Reading a minibinder interface on nucleoredoxin-like protein 2

The binder covered a surface of Centruroides nucleoredoxin-like protein 2 with two chemical characters: a largely nonpolar patch containing prolines and glycines, and beside it an acidic stretch along a helix. All structures here were computed, and each reported effect on binding came from a calculation rather than an experiment.

Target sequence: MNIISGSLVKRDKSQIQVNDALADAEIIGFYFSAHWCGPCRGFTPLLVSAYEEMKKLNYKFEVVFVSFDENEESLFDYMKESHGDWYALPYGSTDTEKLKKQFNIEGIPTLIILKKDGTLVNDDGVDDIEAKGAEAYKDWIK

Starting minibinder, 89 residues: MRELERELLRVKRILEREYGGDPEARKLVVISGRVAEQARLLVELGQEGDDDAWDYIVRRARNIARKAAKFNPRLARELAEVARRFVRQ

Here is the predicted structure of the unmutated complex.
């Protein structure tokens, strides 16, 4: 995955290099979201449920949270309160603004679905998850 | 917001009845129902002052209209017109 570089963080604040974190992923979801965002708090549990079911099915889906939060504390509070055991861009990463521009992010929650080579599969992954849950993976990998 | 709910349910029913064999239409059927429910709950829970939730529902309704156009352009235009009335400045 060449769209982002450097390190990612987990909800326990541990760091891992992007290439190591995403090494086994076939499908990557960039989840644009924030703790202050009511609709995001409503959607996150659905994404967690789908993510966990995909793990049980051995689907190679990974999530990278791209935070719109106003500070690092809110980013981690949100992850600890309601996120799955996935990754985030570090607070203040320059990749955050690059991704917002590249995918024309106009509002949150937004879930951008890519193949591991960076090919855009679907820019409305929220709808996919809400309509199909874990079965959305089958559409994405085709 | 109740008018938007009603139009989303109308879109759901028509797409299901006339295009229910098409996988993309089935997705729109499900999403139209969910967004209609979000619109209903926004009113029932007294949350119409939550601008983020309001704008999100309107954005999703407009996206549904855009995607519905390949199945039924008139239905899509009607949904888009209703949704536009709820866009805030």
């Amino acid at each position: 995955m060449n769209i982002i570089s450097g390190s990612l963080v987990k909800r326990d604040k541990s760091q891992i290099q992007v290439n190591d974190a995403l090494a086994d992923a076939e499908i990557i979801g960039f989840y644009f979201s924030a703790h202050w965002c009511g609709p995001c708090r409503g959607f996150t549990p659905l994404l967690v449920s789908a993510y966990e079911e995909m793990k049980k099915l051995n689907y190679k889906f990974e999530v990278v949270f791209v935070s719109f939060d106003e500070n690092e504390e809110s980013l981690f509070d949100y992850m600890k309160e309601s996120h799955g055991d996935w990754y985030a861009l570090p607070y203040g990463s320059t990749d955050t603004e690059k991704l917002k521009k590249q995918f024309n992010i106009e509002g949150i929650p937004t879930l951008i679905i890519l193949k591991k080579d960076g090919t855009l599969v679907n820019d409305d992954g929220v709808d996919d998850i809400e309509a199909k849950g874990a079965e959305a993976y089958k559409d994405w990998i085709k | 917001m109740r008018e938007l709910e009603r139009e989303l349910l109308r879109v759901k029913r028509i797409l299901e009845r006339e295009y229910g064999g098409d996988p993309e239409a089935r997705k729109l059927v499900v999403i139209s129902g969910r967004v209609a429910e979000q619109a209903r709950l926004l009113v029932e829970l007294g949350q119409e002052g939550d601008d983020d939730a309001w704008d999100y529902i309107v954005r999703r309704a407009r996206n549904i209209a855009r995607k519905a156009a390949k199945f039924n352009p008139r239905l899509a235009r009607e949904l888009a017109e209703v949704a536009r009335r709820f866009v805030r400045q």

At the outset, Tyr56 and Arg59 on binder helix 3 lay over the target's Pro39, Gly107 and Pro109. The binder's Arg60 and Lys67, together with its helix 2, faced the target stretch from Asp124 to Ala131. Each design below was made from the best so far, called the baseline. Mutated residues always belong to the binder, and their contact partners to the target.

Design 1 combined Tyr19→Ala, Gly20→Pro and Arg59→Trp. The first two sat in a loop without lasting target contact, while Arg59 touched Gly107 and hydrogen-bonded to the Pro109 backbone. Predicted binding surpassed that of the start, and this design became the baseline. Trp59 rested against Pro39, Pro109 and Val126, binder Tyr56 left the prolines, and binder Gln38 gained a hydrogen bond to Glu130. A broad indole ring plausibly suited this nonpolar patch, although the mutation was not tested alone.

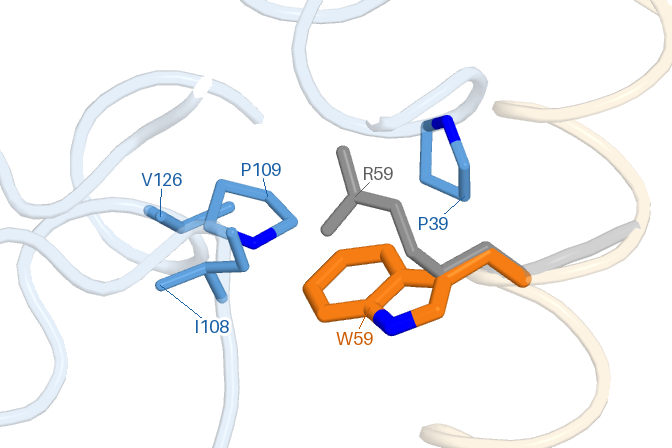
Arg59→Trp near target Pro39, Pro109 and Val126, with the old binder laid onto the new pose, the old side chain gray, the new one orange and target residues blue. Here and below, any dashes link polar atoms that lie close in one sampled model; the text counts only contacts that most of the models share.

Design 2 made Glu16→Phe in helix 1 and Ser32→Thr in helix 2, where neither residue engaged the target. The variant kept its predicted affinity, and the baseline stood. The replacements also found no partners, which probably explains the tolerance.

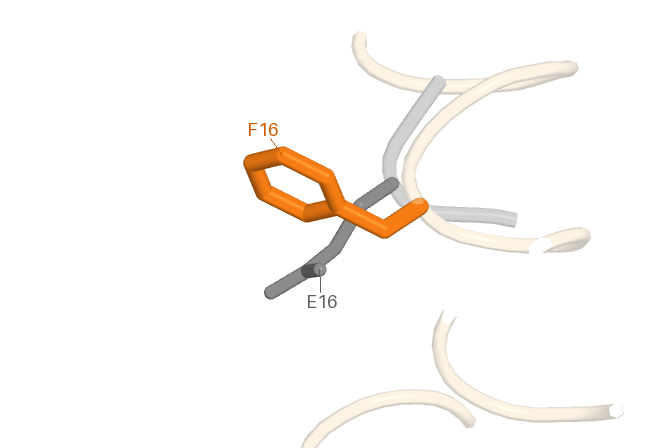
Glu16→Phe, with no target residue near enough to draw.

Design 3 paired Tyr56→Trp with Lys67→Tyr. Tyr56 lay against Gly42, Phe43 and Leu46 and hydrogen-bonded to Glu130, while Lys67 formed salt bridges with Asp124 and Asp127. The pair was predicted to reduce affinity greatly and was dropped. No reliable bound arrangement emerged, so contacts could not explain the loss, though crowding at position 56 and lost charge at 67 were possibilities.

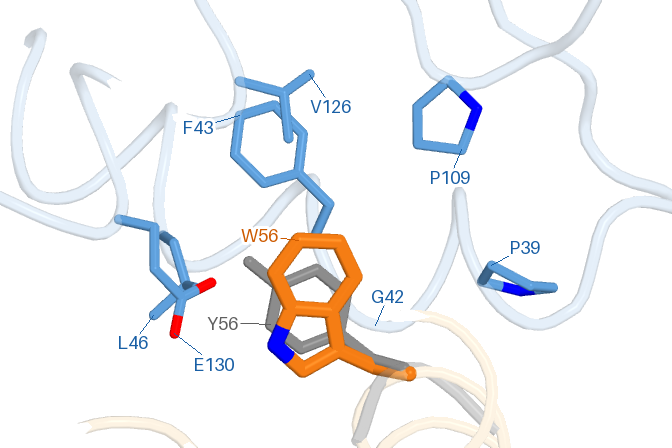
Tyr56→Trp among target Gly42, Phe43, Leu46 and Glu130.

Design 4 introduced Lys27→Tyr and Asp55→His. Lys27, on helix 2, touched Asp127 and paired with Asp128, and Asp55, on helix 3, sat against Gly38 and Pro39. Relative to the baseline, this made a poorer binder in the model, and it was set aside. Tyr27 spread from Asp127 to Lys132 and hydrogen-bonded to Asp128, while His55 kept the old neighbors. The wider contact may not have repaid the lost salt bridge.

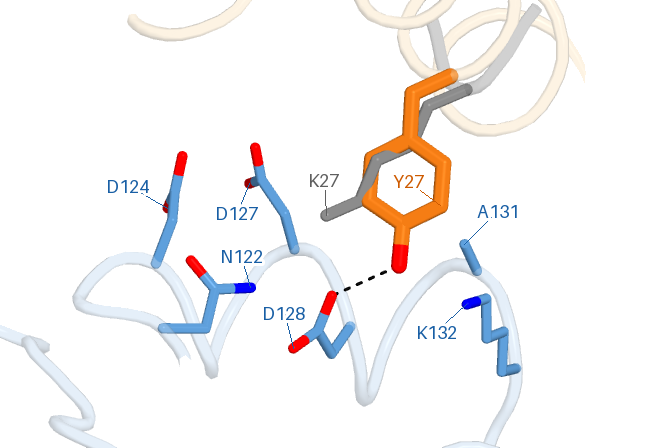
Lys27→Tyr beside target Asp127, Asp128, Ala131 and Lys132.

Design 5 carried Pro20→Gly, Ile31→Lys and Lys67→Glu. Pro20 had no partner, Ile31 on helix 2 touched Asp127, Glu130 and Ala131, and Lys67 bridged Asp124 and Asp127. The computed interaction matched that of the baseline, which was retained. Glu67 made no lasting contact, but Lys31 paired with Asp124 and binder Arg34 with Asp127. New salt bridges seemingly offset those lost.

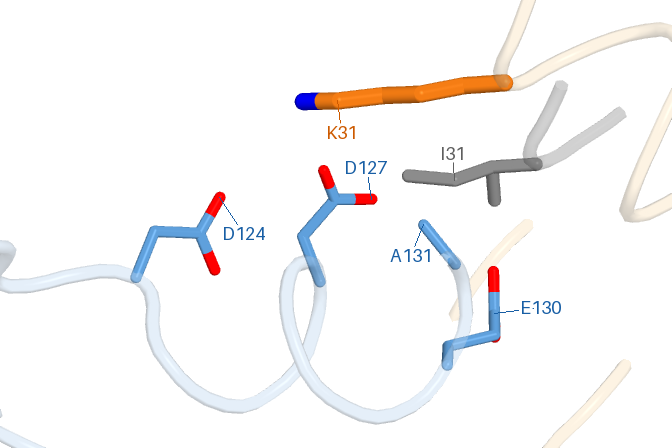
Ile31→Lys near target Asp124, Asp127, Glu130 and Ala131.

Design 6 joined Ser32→Ala, at a noncontacting position, with Trp59→Arg, where the ring covered Pro39, Pro109 and Val126. Per the model, this lowered affinity, and the baseline stayed. The binder shifted, Arg59 returned to Gly107 and the Pro109 backbone, and binder Gln38 lost its bond to Glu130. This reversal of design 1 strengthened the case for tryptophan.

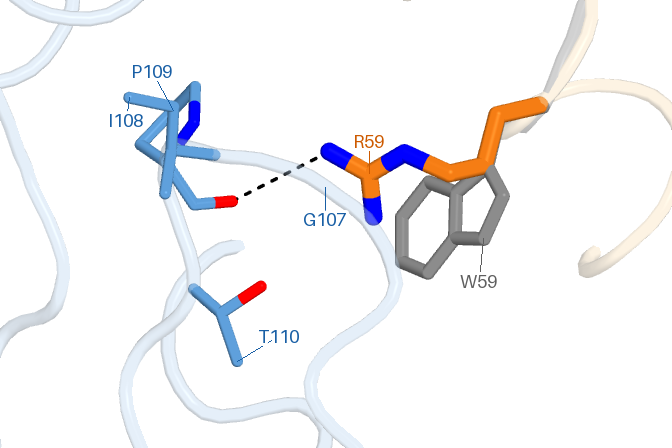
Trp59→Arg near target Gly107, Ile108 and Pro109, with the old binder laid onto the new pose.

Design 7 made Leu41→Asp in helix 2 and Asp51→Leu and Arg62→Gln in helix 3, all at positions lacking persistent target contact. Predicted binding resembled that of the baseline, so none was adopted. The new residues likewise stayed out of contact, presumably leaving their charge changes of little consequence.

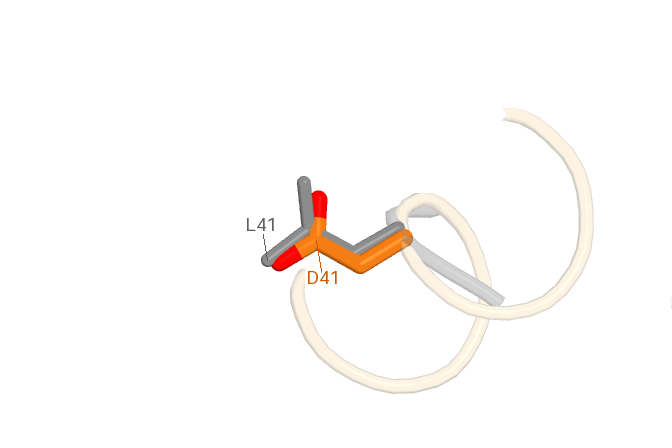
Leu41→Asp, with no target residue close enough to show.

Design 8 combined Ile31→His, Gln38→Arg and Trp59→Phe. Ile31 touched the acidic helix, Gln38 hydrogen-bonded to Glu130, and Trp59 covered the prolines and Val126. The variant lost much of its predicted affinity and was discarded. Arg38 gained a salt bridge to Glu130, but His31 no longer touched that residue, Phe59 fell short of Val126, and binder Lys27 lost Asp128. Thinner packing may have outweighed the new charge pair.

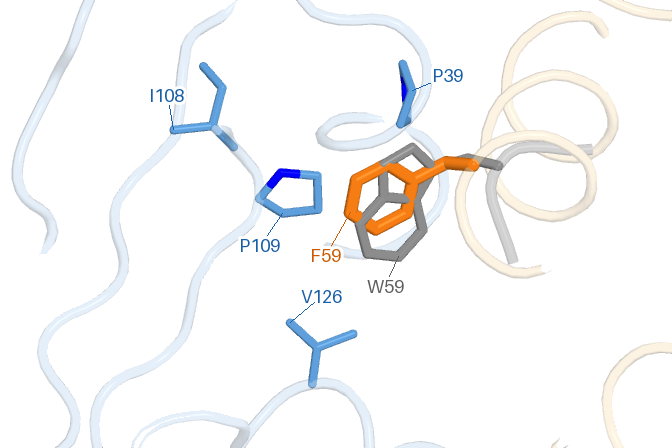
Trp59→Phe against target Pro39, Pro109 and Val126.

Design 9 introduced Gln38→Lys, Tyr56→Phe and Trp59→Tyr. Gln38 and Tyr56 both hydrogen-bonded to Glu130, and Trp59 spanned the prolines and Val126. The set was predicted to reduce affinity sharply and was not kept. Lys38 only grazed the target, Phe56 stayed packed but lacked the hydroxyl for Glu130, and Tyr59 bonded to the Pro109 backbone while missing Val126. Aromatic rings were apparently not interchangeable here, though the effects could not be separated.

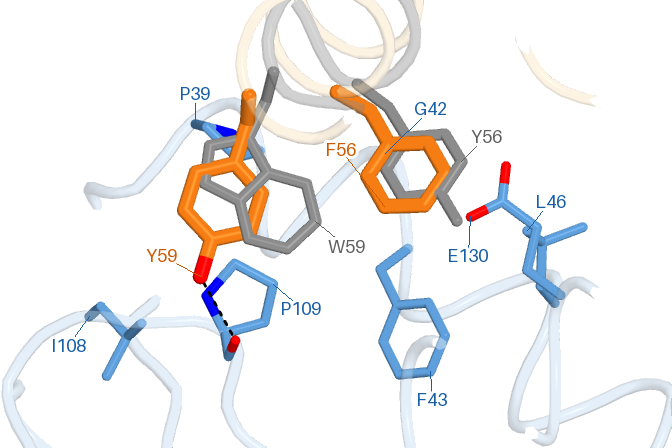
Tyr56→Phe and Trp59→Tyr near target Pro39, Phe43, Pro109 and Glu130.

Design 10 made Val30→Phe, Arg34→Tyr and Asp55→Thr. Val30 touched Ala131, Arg34 held Glu130 by a salt bridge and a backbone hydrogen bond, and Asp55 met Gly38 and Pro39. The result was a far poorer predicted binder, leaving the baseline in place. Phe30 still touched Ala131, Thr55 kept only Pro39, and Tyr34 merely leaned on Leu46 and Glu130. Losing arginine's polar grip was a likely contributor.

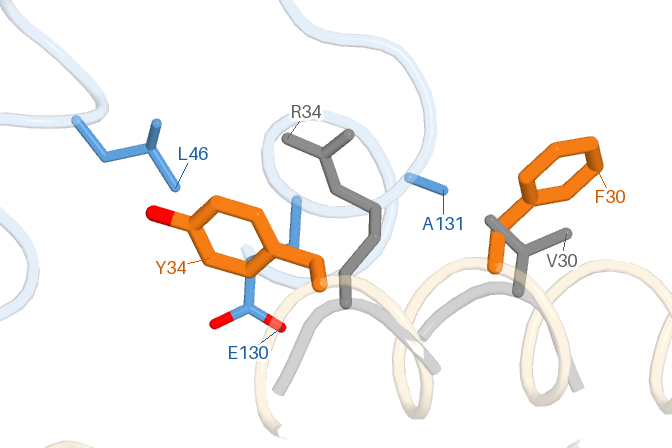
Arg34→Tyr and Val30→Phe beside target Leu46, Glu130 and Ala131.

Design 11 paired Ile31→Arg with Asp51→Leu. Ile31 lay against Asp127, Glu130 and Ala131, whereas Asp51 had no steady partner. Carrying both, the binder formed a stronger computed interaction and became the new baseline. Arg31 bridged Asp124 and Asp127, and binder Arg34 also reached Asp127, while binder Lys27 and Val30 let go of the target. Leu51 made no lasting contact, so better charge matching was the likelier explanation, though it was not isolated.

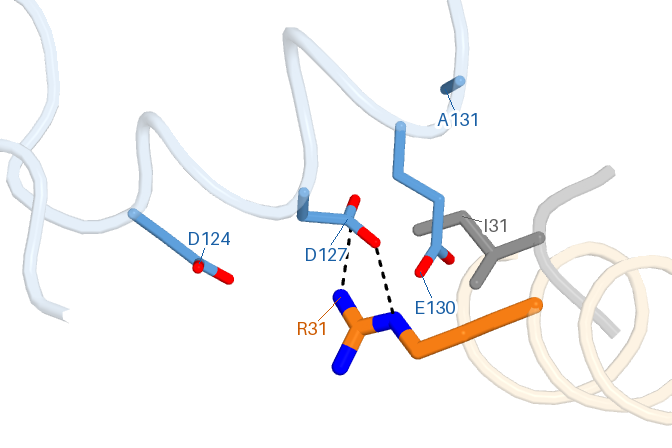
Ile31→Arg near target Asp124, Asp127, Glu130 and Ala131.

Design 12 combined Arg31→Asn, Arg34→Lys and Asp52→Thr. Between them the arginines paired with Asp124, Asp127 and Glu130, and Asp52 on helix 3 paired with target Arg41. Per the model, affinity fell steeply, and the mutations were dropped. Asn31 and Lys34 bonded to backbone atoms instead, and Thr52 only brushed the target. The loss of salt bridges at all three positions probably mattered, even though lysine preserved a positive charge.

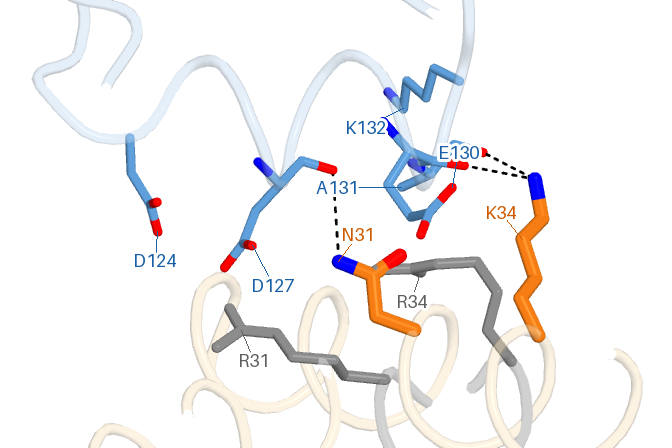
Arg34→Lys and Arg31→Asn near target Asp124, Asp127, Glu130 and Ala131.

Design 13 introduced Arg34→Lys, Val35→Ile and Tyr56→Met. Arg34 bridged Asp127 and Glu130, Val35 grazed Glu130, and Tyr56 nestled among Pro39, Gly42, Phe43 and Leu46 while bonding to Glu130. Predicted binding trailed far behind that of the baseline, which stood. The binder could not be placed with confidence, leaving no contacts to interpret, although methionine offers neither a ring nor a hydroxyl.

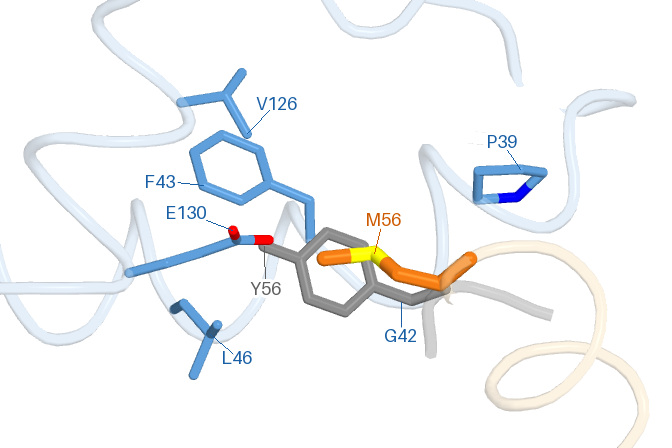
Tyr56→Met among target Pro39, Gly42, Phe43, Leu46 and Glu130.

Design 14 made Arg31→Ile and Trp59→His. Arg31 paired with Asp124 and Asp127, and Trp59 covered the prolines and Val126. The variant lost predicted affinity and was not adopted. Ile31 regained its earlier packing, but the salt bridges from binder positions 31 and 34 vanished, and His59 touched only the prolines. Either change could have been responsible.

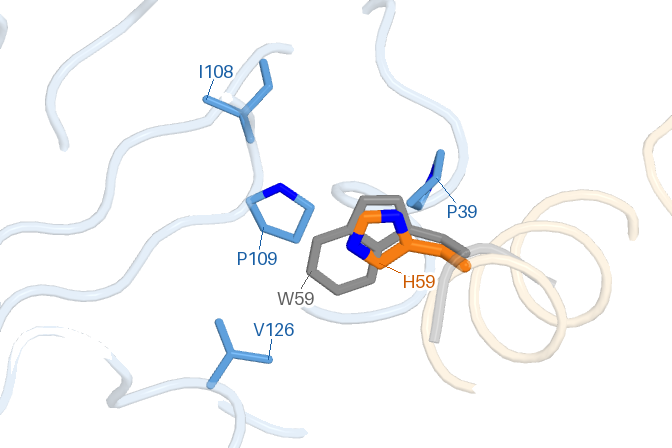
Trp59→His against target Pro39, Pro109 and Val126.

Design 15 paired Asp55→Ser with Tyr56→Ile. Asp55 touched Gly38 and Pro39, and Tyr56 filled the site between Phe43 and Glu130. These mutations were predicted to reduce affinity greatly and were discarded. No dependable complex was obtained, so it remained conjecture that a short, branched side chain could not replace the ring.

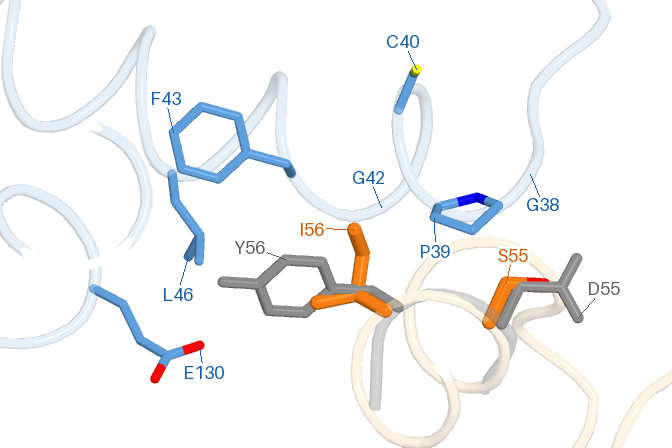
Tyr56→Ile and Asp55→Ser near target Gly38, Pro39, Phe43 and Glu130, with the variant laid onto the earlier pose.

Design 16 carried Gln38→Asn and Asp52→Leu. Gln38 by now only skimmed Glu130, while Asp52 formed its salt bridge with Arg41. The pair made a much poorer binder in the model, and the baseline held. The bound geometry was uncertain, but removing the partner of target Arg41 was a plausible cause.

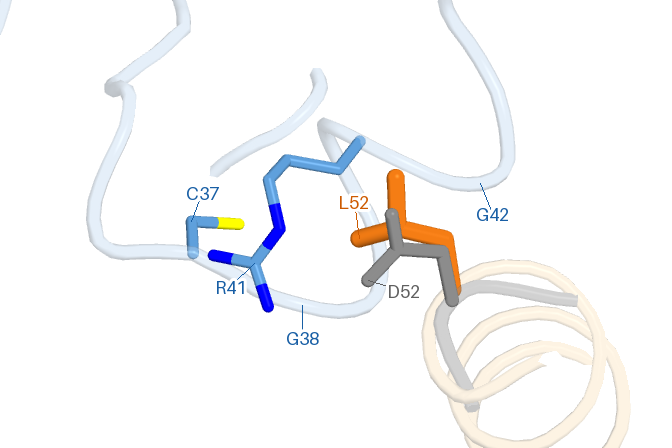
Asp52→Leu near target Gly38, Arg41 and Gly42, with the variant laid onto the earlier pose.

Design 17 combined Gln38→Glu, Asp52→His and Trp59→Asp, at positions that respectively skimmed Glu130, paired with Arg41 and covered the nonpolar patch. The computed interaction was far weaker than that of the baseline, and the design was set aside. No trustworthy placement was available to explain this, though new negative charges near a glutamate and a nonpolar surface would be expected to be costly.

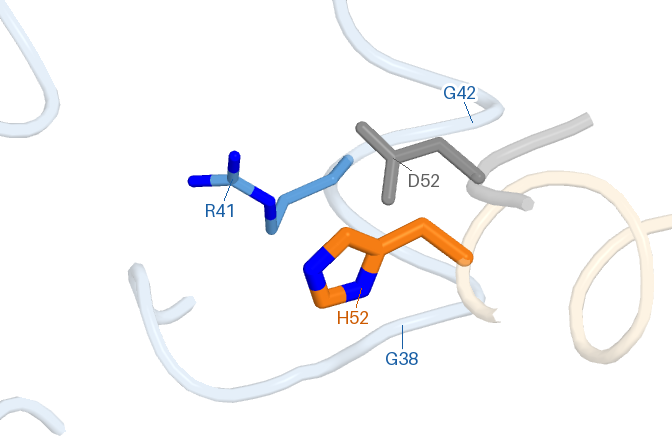
Asp52→His beside target Gly38, Arg41 and Gly42.

The best overall was design 11, predicted to bind far better than the start through a confidently modelled interface. It carried Tyr19→Ala, Gly20→Pro, Ile31→Arg, Asp51→Leu and Arg59→Trp.

Final sequence: MRELERELLRVKRILEREAPGDPEARKLVVRSGRVAEQARLLVELGQEGDLDAWDYIVWRARNIARKAAKFNPRLARELAEVARRFVRQ

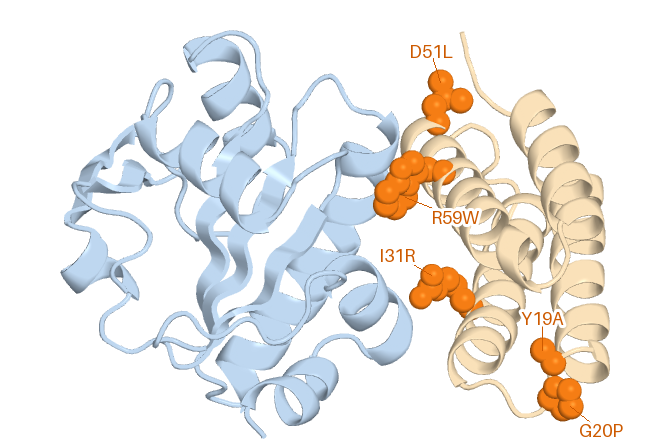
The whole final complex, with the target pale blue, the binder pale orange and side chains that differ from the start as orange spheres.

For this target, the predictions favored an aromatic core flanked by complementary charges. In the core, binder Trp59 reached across Pro39, Pro109 and Val126, and binder Tyr56 combined packing around Phe43 with a hydrogen bond to Glu130. On one flank, binder arginines 31, 34 and 60 met Asp124, Asp127 and Glu130. On the other, binder Asp52 paired with Arg41, and binder Asp55 lay against Gly38 and Pro39. Because mutations came in groups, these individual preferences remained inferences. The predictions argued against smaller side chains at 59, any tested replacement of Tyr56, and giving up Arg34 or Asp52, while designs that changed only noncontacting positions offered no gain.